# Substitutions in a nanobody against a Kytococcus DUF6318 family protein

The surface this nanobody covers on its target, a DUF6318 family protein from Kytococcus, spans helices, several strands and a proline-containing stretch near the C-terminus. All structures and effects described here come from computational prediction, and none is measured in a laboratory.

Target sequence: EGAEAFARWYIETLSYLYEHPKAGVLDKYAGEDCNTCARHVRVARESEERNERADGETYTVLGTGEPLPEEGGFHVTVGFRQNPTTVRDSDGNVVEELSEQPEYGYTFKLHHQGRWVIQKMHPNPEPYYERDGK

Starting binder sequence: EVQLVESGGGLVQPGGSLRLSCAASGSISDVEVMAWYRQAPGKGRELVAGIYDGDGLEYADSVKGRFTISRDNAKNTLYLQMNSLRPEDTAVYYCAFIEIGPTRGNDRLYWGQGTLVTVSS

The predicted pose of the binder on its target:
């Protein structure tokens, strides 16, 4: 499937994993030099080990941008809202409170080698994207 | 609480130069993104240049070869050297930083108040 669909899927899956942590889901998409990817992989593993879960949906995707071709792949942007959530352990203790960020996103540098691989990704304070449903 | 303060804007003739600075006040630790945006009257805010830790530099096509972004990590200060300025560069210039949250997507987004650059004869 296309670069936009993969990037949207990645953010939705990341959000799902904060609520329902499970190791091994994002690992195969993480490029060797993608530090942000490595953080997402580590957080999912550690959250599962510690039984720490967000109490709601962390990200609401607002839209995606047209992929821009580049050497060996694509740049693609996903815009989203970060929702406020509370992360708790199995005893109900608050581990972390996530704040609202009404709109920002991630930019992905993607490469396709039989499957999508994220070469780099970074947060984007004002991503260019087309809003869903408009 | 962190605040970003831009400086260095002003009125300059076409072909001139300005150097913008953006300094963070307060404690900020893991900054992933440092970027300059600009907004011309009646237009949306657009990326001018960005520094992305581990992903290098980005420039808008309209400023490549004329503008240089740089940073001084010891001072948490971001710079934009603007050369060969054109009337089309007239805009309010904003800096933006993103600090990565310690565990999850609790990233912190900071915007400065903006500094006006006017390029006019």
């Amino acid at each position: 499937e296309g670069a936009e669909a993969f990037a949207r899927w990645y953010i939705e899956t990341l959000s799902y994993l904060y609520e329902h942590p499970k190791a091994g889901v994002l690992d195969k998409y993480a490029g060797e030099d993608c530090n942000t990817c490595a953080r997402h992989v580590r957080v999912a593993r550690e959250s599962e080990e510690r039984n720490e879960r967000a109490d709601g949906e962390t990200y609401t995707v607002l839209g995606t941008g047209e992929p821009l071709p580049e050497e060996g792949g694509f740049h693609v942007t996903v815009g989203f809202r970060q929702n406020p959530t509370t992360v708790r352990d199995s005893d109900g203790n608050v581990v972390e409170e996530l704040s609202e960020q009404p709109e920002y996103g991630y930019t992905f540098k993607l490469h396709h080698q039989g499957r999508w691989v994220i070469q780099k990704m970074h947060p984007n304070p004002e991503p260019y994207y087309e809003r869903d449903g408009k | 609480e962190v605040q970003l303060v831009e400086s260095g804007g002003g009125l300059v003739q076409p072909g001139g130069s300005l150097r913008l600075s953006c300094a963070a006040s307060g404690s900020i630790s893991d900054v992933e993104v440092m970027a300059w945006y600009r907004q011309a009257p009646g237009k949306g805010r657009e990326l001018v240049a960005g520094i992305y830790d581990g992903d290098g530099l980005e420039y808008a096509d309209s400023v490549k070869g004329r503008f240089t972004i740089s940073r001084d990590n010891a001072k948490n200060t971001l710079y934009l050297q603007m050369n060969s300025l054109r009337p089309e560069d007239t805009a309010v210039y904003y800096c933006a930083f993103i600090e990565i949250g310690p565990t999850r997507g609790n990233d912190r987004l900071y915007w400065g108040q903006g500094t006006l650059v006017t390029v006019s004869s």

Residues are numbered sequentially along each chain, not by an antibody scheme. Each mutant is compared with the parent sequence, meaning the best design up to that point.

(1) The substitution p.Arg104Gln replaces a CDR3 arginine that rests against target Tyr18, Val87 and Leu98, hydrogen-bonds to Ser47 and forms a salt bridge with Glu52. The prediction flags a possible affinity gain. Glutamine still touches target Tyr18 and Val87 and adds a backbone hydrogen bond to Glu96, while binder Glu32 engages target Thr36 and Arg39. The shorter, neutral side chain may let the loops settle better. This mutant becomes the parent sequence.

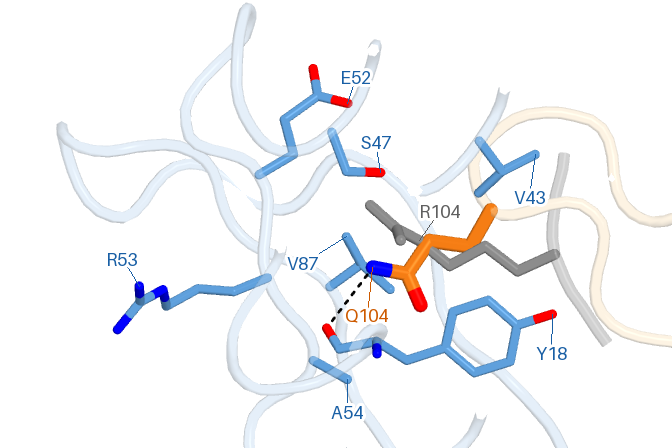
The p.Arg104Gln site, with the old side chain gray, the new one orange and target residues, including Tyr18, Ser47, Glu52 and Val87, blue. Each close-up shows one of several predicted models, with close polar atoms joined by dashes; the description keeps to bonds found in a majority of the models.

(2) In p.Leu109Phe, the original CDR3 leucine lies on target Tyr104 and Pro125 and makes a backbone hydrogen bond to Gln101. As a result of the substitution, much predicted affinity is lost. Phenylalanine keeps the packing but not the bond, and binder Val33 and Ala96 leave target Pro125, suggesting that the ring displaces its neighbours.

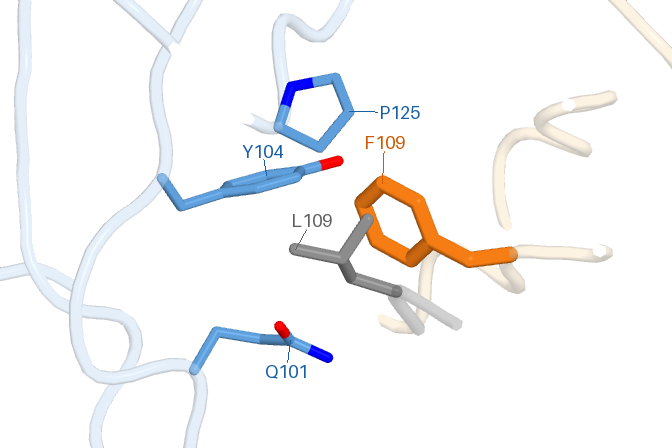
The p.Leu109Phe site with target Gln101, Tyr104 and Pro125.

(3) The substitution p.Ile100Trp alters a CDR3 isoleucine that leans on target Arg39. One would expect this mutant to bind more weakly than the parent sequence. Tryptophan also touches target Arg39, but binder Val33 parts from target Pro125, so the added bulk may disturb nearby packing.

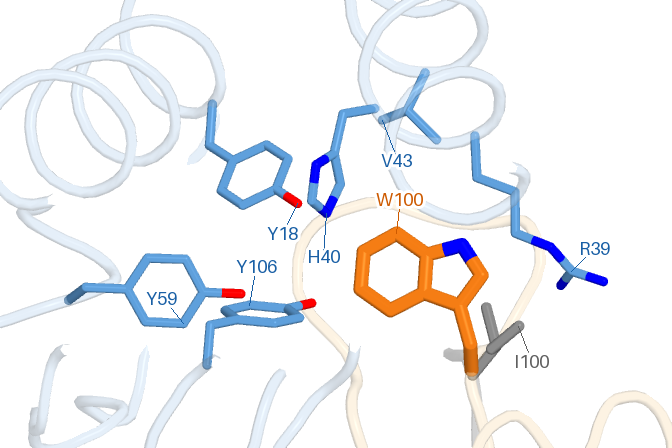
The p.Ile100Trp site with target Arg39, His40, Val43 and Tyr106.

(4) With p.Leu109Thr, a small polar residue replaces the CDR3 leucine that contacts target Gln101, Tyr104 and Pro125. As far as predicted binding goes, this is detrimental. Threonine reaches only target Pro125, and binder Val33 and Ala96 again lose that proline. It probably fills this hydrophobic site poorly.

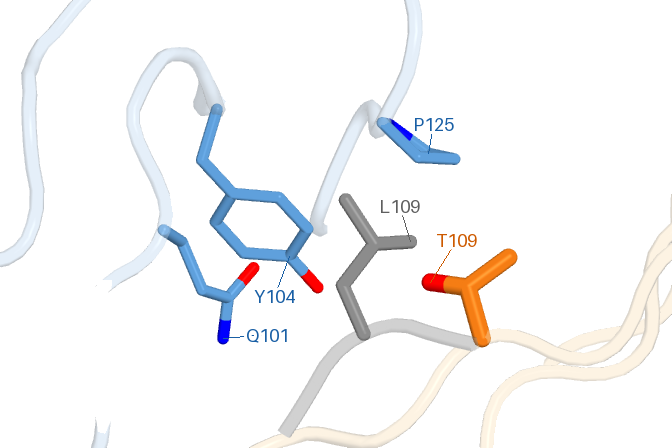
The p.Leu109Thr site with target Gln101, Tyr104 and Pro125.

(5) The substitution p.Arg108Gly removes a CDR3 side chain that forms a salt bridge with target Glu96. Modelled affinity stands far below that of the parent sequence. Glycine makes no consistent contact, and binder Leu109 loses its backbone bond to target Gln101. Lost charge pairing and a more flexible loop may both contribute.

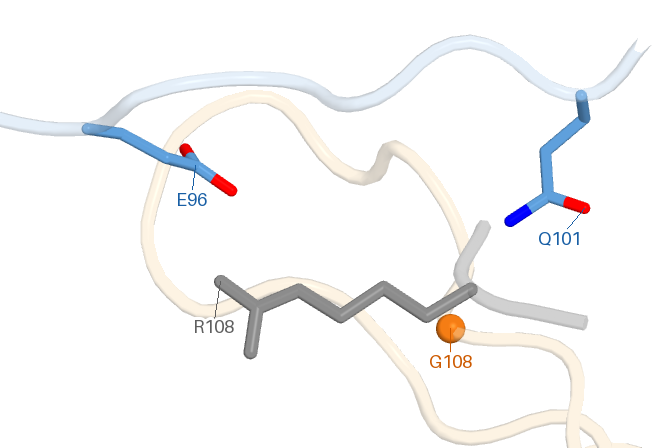
The p.Arg108Gly site with target Glu96 and Gln101.

(6) In p.Thr103Pro, the original CDR3 threonine sits against target Glu96, hydrogen-bonding through backbone and side chain. The prediction flags a possible affinity loss. Proline touches target Val95 and Glu96 without those bonds, probably because it has neither a hydroxyl nor an amide hydrogen.

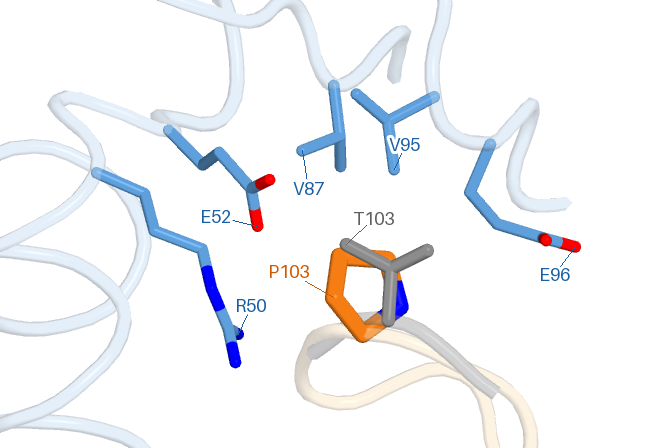
The p.Thr103Pro site with target Val87, Val95 and Glu96.

(7) The substitution p.Val33Ile lengthens a CDR1 valine seated on target Pro123 and Pro125. As a result, a large loss of affinity is predicted. Isoleucine keeps only target Pro123, and binder Gln104 and Gly105 lose backbone bonds to target Glu96 and Arg39, respectively. The site appears too tight for even one more carbon.

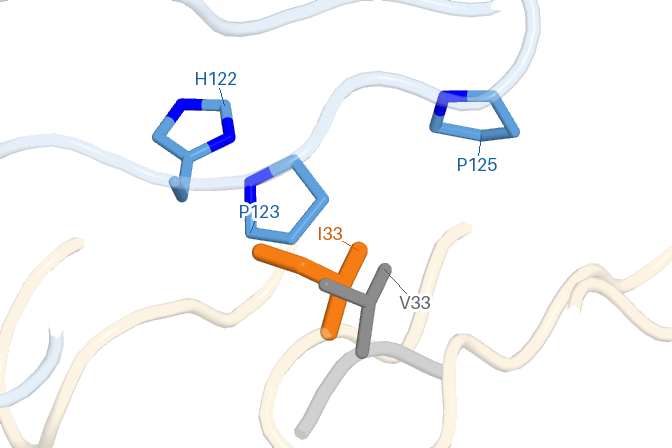
The p.Val33Ile site with target His122, Pro123 and Pro125.

(8) The CDR3 aspartate replaced in p.Asp107Trp forms a salt bridge with target Arg39, hydrogen-bonds to Gln82, Gln101, Tyr104 and Tyr106, and touches Pro123. One would expect the mutant to bind far more weakly than the parent sequence. Tryptophan lies against target Phe80, Tyr104, Tyr106 and Pro123 but makes none of the polar bonds, for which aromatic packing apparently cannot compensate.

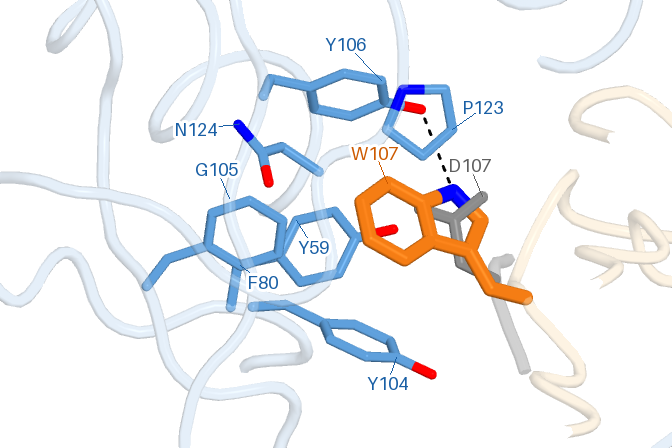
The p.Asp107Trp site with target Phe80, Tyr104, Tyr106 and Pro123.

(9) With p.Ile100Gln, an amide replaces the CDR3 isoleucine resting on target Arg39. For modelled binding, the substitution is detrimental. Glutamine keeps the contact and adds a hydrogen bond to that arginine, but binder Leu109 loses its bond to target Gln101. Isoleucine's nonpolar shape may support the loop better.

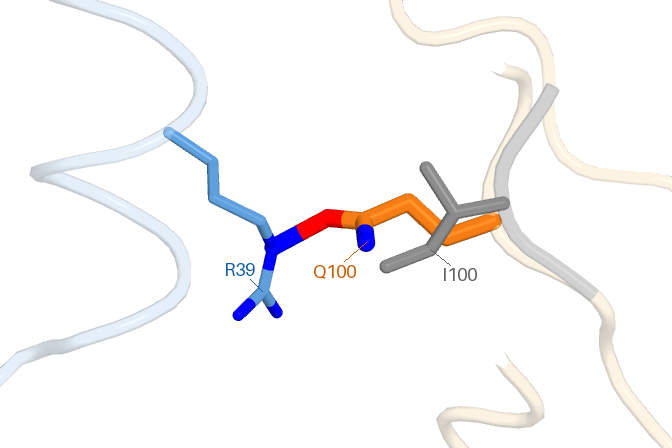
The p.Ile100Gln site with target Arg39.

(10) The substitution p.Asp55Leu replaces a CDR2 aspartate that forms a salt bridge with target Lys120. Predicted affinity stands below that of the parent sequence. Leucine only grazes the lysine, suggesting that the contact depends on charge.

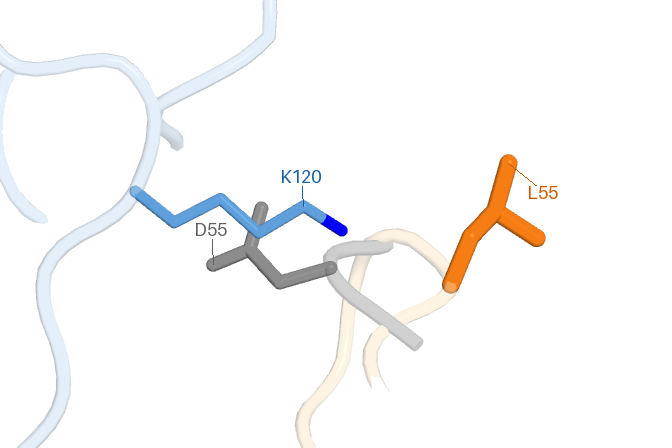
The p.Asp55Leu site with target Lys120, the old binder overlaid on the new pose.

(11) In p.Tyr52Glu, the original CDR2 tyrosine lies against target His122. The prediction flags a possible large affinity loss. The binder shifts, the glutamate meets target Asn35, and binder Glu32 loses target Thr36, Arg39 and Pro123. The aromatic ring probably helps set the binder's orientation.

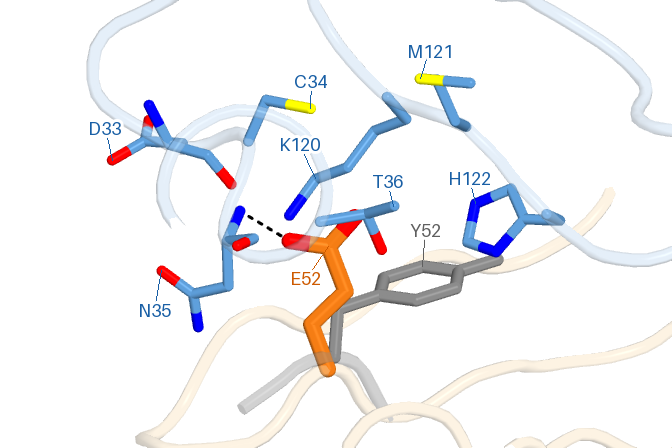
The p.Tyr52Glu site with target Asn35, Thr36 and His122, the old binder overlaid on the new pose.

(12) The substitution p.Asn106Pro replaces a CDR3 asparagine that hydrogen-bonds to target Tyr18 and touches both it and Leu98. As a result, predicted affinity is gained. Proline nestles against target Tyr18, Thr58 and Leu98, while binder Gln104 moves from target Val87 and Glu96 to Arg39 and Arg42. The ring may suit this largely nonpolar patch and stiffen the loop. This mutant, which retains p.Arg104Gln, becomes the parent sequence.

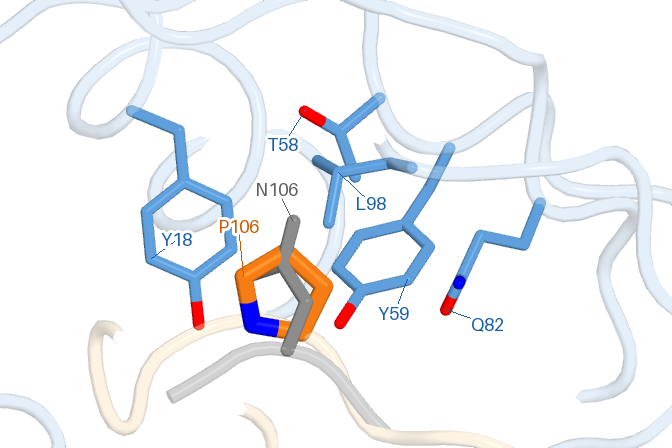
The p.Asn106Pro site with target Tyr18, Thr58 and Leu98.

(13) The substitution p.Gln104Arg reverts the CDR3 glutamine now hydrogen-bonded to target Arg39 and Arg42. One would expect weaker binding than with the parent sequence. Arginine merely brushes the target, and binder Gly54 and Asp55 lose target Lys120. A positive charge is plausibly unwelcome beside the target's arginines.

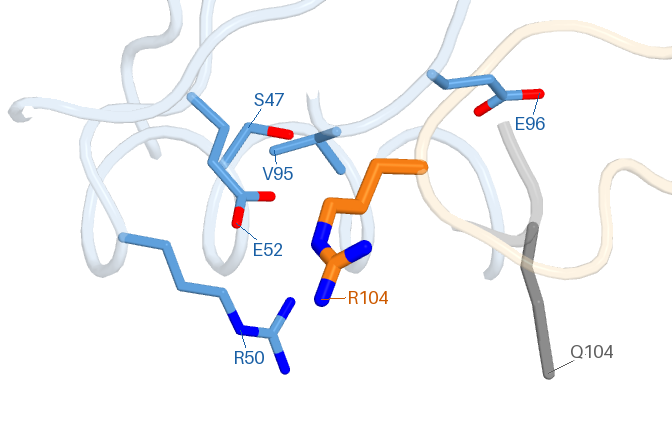
The p.Gln104Arg site with target Ser47, Glu52 and Glu96, the old binder overlaid on the new pose.

(14) In p.Asp107Leu, the original CDR3 aspartate pairs with target Arg39, hydrogen-bonds to Gln82 and Tyr106, and touches Tyr104 and Pro123. As far as computed binding goes, this is detrimental. Leucine touches target Pro123 and makes backbone bonds to Gln82 and Tyr104, but loses Arg39 and Tyr106. As with tryptophan, the missing carboxylate is the likely cause.

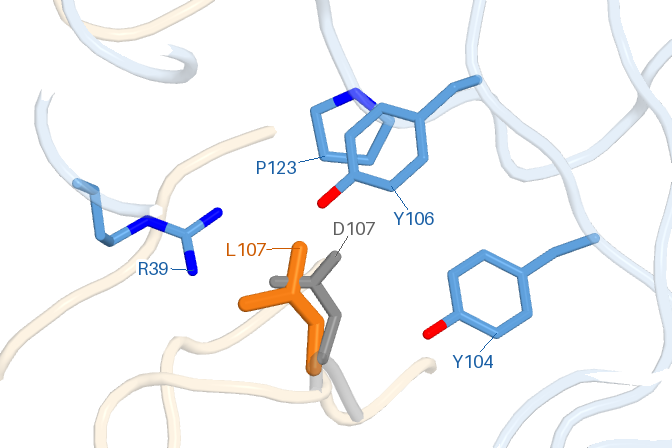
The p.Asp107Leu site with target Arg39, Tyr104, Tyr106 and Pro123.

(15) With p.Arg108Lys, another basic residue replaces the CDR3 arginine paired with target Glu96. Expected affinity stands below that of the parent sequence. Lysine loses the salt bridge and only skims target Glu97 and Gln101. Together with the glycine mutant, this suggests that arginine's reach and geometry matter as well as its charge.

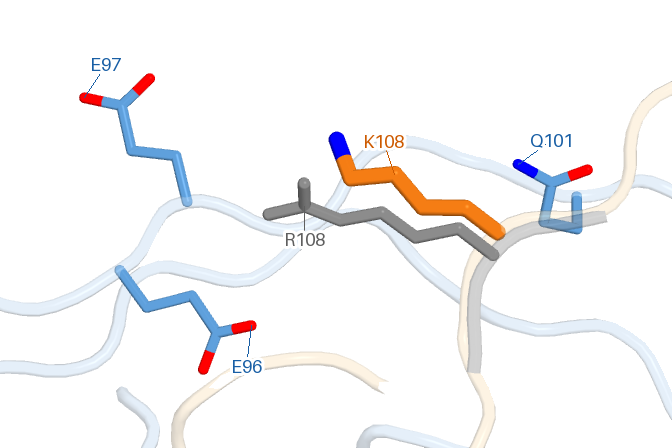
The p.Arg108Lys site with target Glu96, Glu97 and Gln101.

(16) The substitution p.Ile100Ala shortens the CDR3 isoleucine lying on target Arg39. The prediction flags a possible affinity loss. Alanine still touches that arginine and nothing else changes, so the contacts do not explain the result.

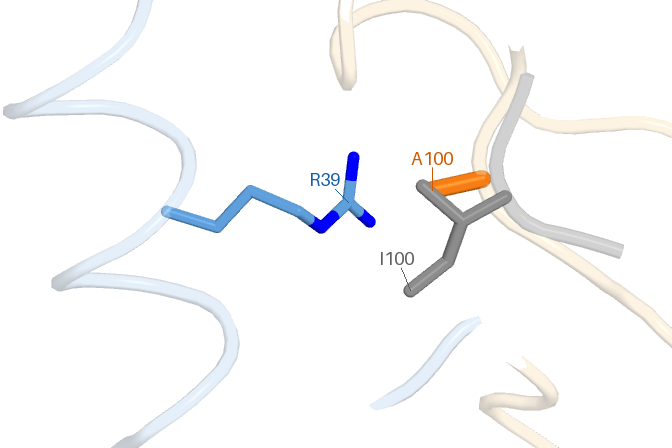
The p.Ile100Ala site with target Arg39.

(17) In p.Leu109Ile, the original CDR3 leucine covers target Pro102, Tyr104 and Pro125 and makes a backbone bond to Gln101. As a result of the substitution, much modelled affinity is lost. Isoleucine touches target Gln101, Tyr104 and Pro125. As with phenylalanine and threonine, however, the backbone bond disappears and binder Val33 leaves target Pro125, so leucine's particular shape seems to matter.

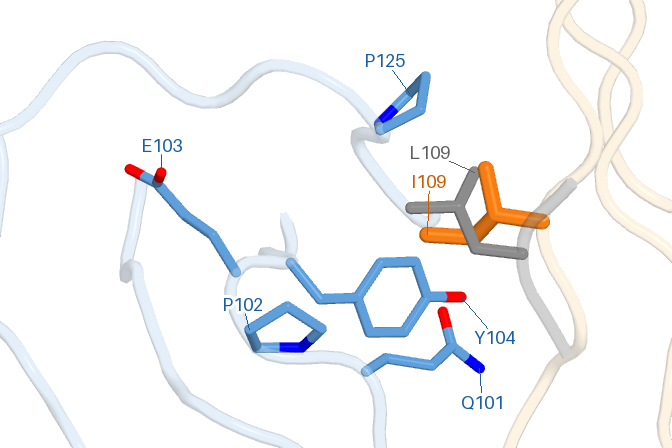
The p.Leu109Ile site with target Gln101, Pro102, Tyr104 and Pro125.

The best design overall is p.Arg104Gln + p.Asn106Pro. Its interface is modelled with confidence, and it is predicted to bind far better than the starting binder.

Final binder sequence: EVQLVESGGGLVQPGGSLRLSCAASGSISDVEVMAWYRQAPGKGRELVAGIYDGDGLEYADSVKGRFTISRDNAKNTLYLQMNSLRPEDTAVYYCAFIEIGPTQGPDRLYWGQGTLVTVSS

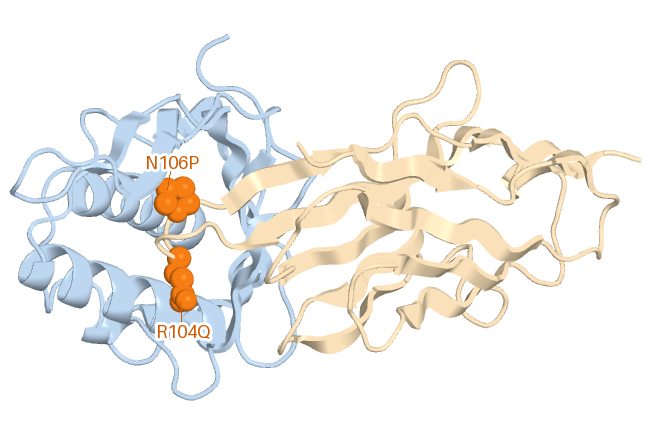
The final complex, with the target pale blue, the binder pale orange and the side chains of p.Arg104Gln + p.Asn106Pro as orange spheres.

Against this target, the predictions favor closely fitted packing around target Pro123 and Pro125, supplied by binder Val33, Ile98 and Leu109, and an aromatic binder Tyr52 on target His122. Binder framework residues Tyr37, Arg45 and Trp111 also cover this stretch, although they and Ile98 are untested. Charge pairs are favored between binder Asp107 and target Arg39, binder Arg108 and target Glu96, and binder Asp55 and target Lys120. The rest of CDR3 does best with isoleucine at 100, a hydrogen-bonding threonine at 103, neutral glutamine at 104 and proline at 106, the last set against target Tyr18, Thr58 and Leu98.

In the binder, the predictions argue against adding bulk at 33, 100 or 109, using smaller or polar residues at 100 or 109, removing the paired charges, or placing arginine at 104. Even conservative substitutions at 33, 108 and 109 lower predicted affinity.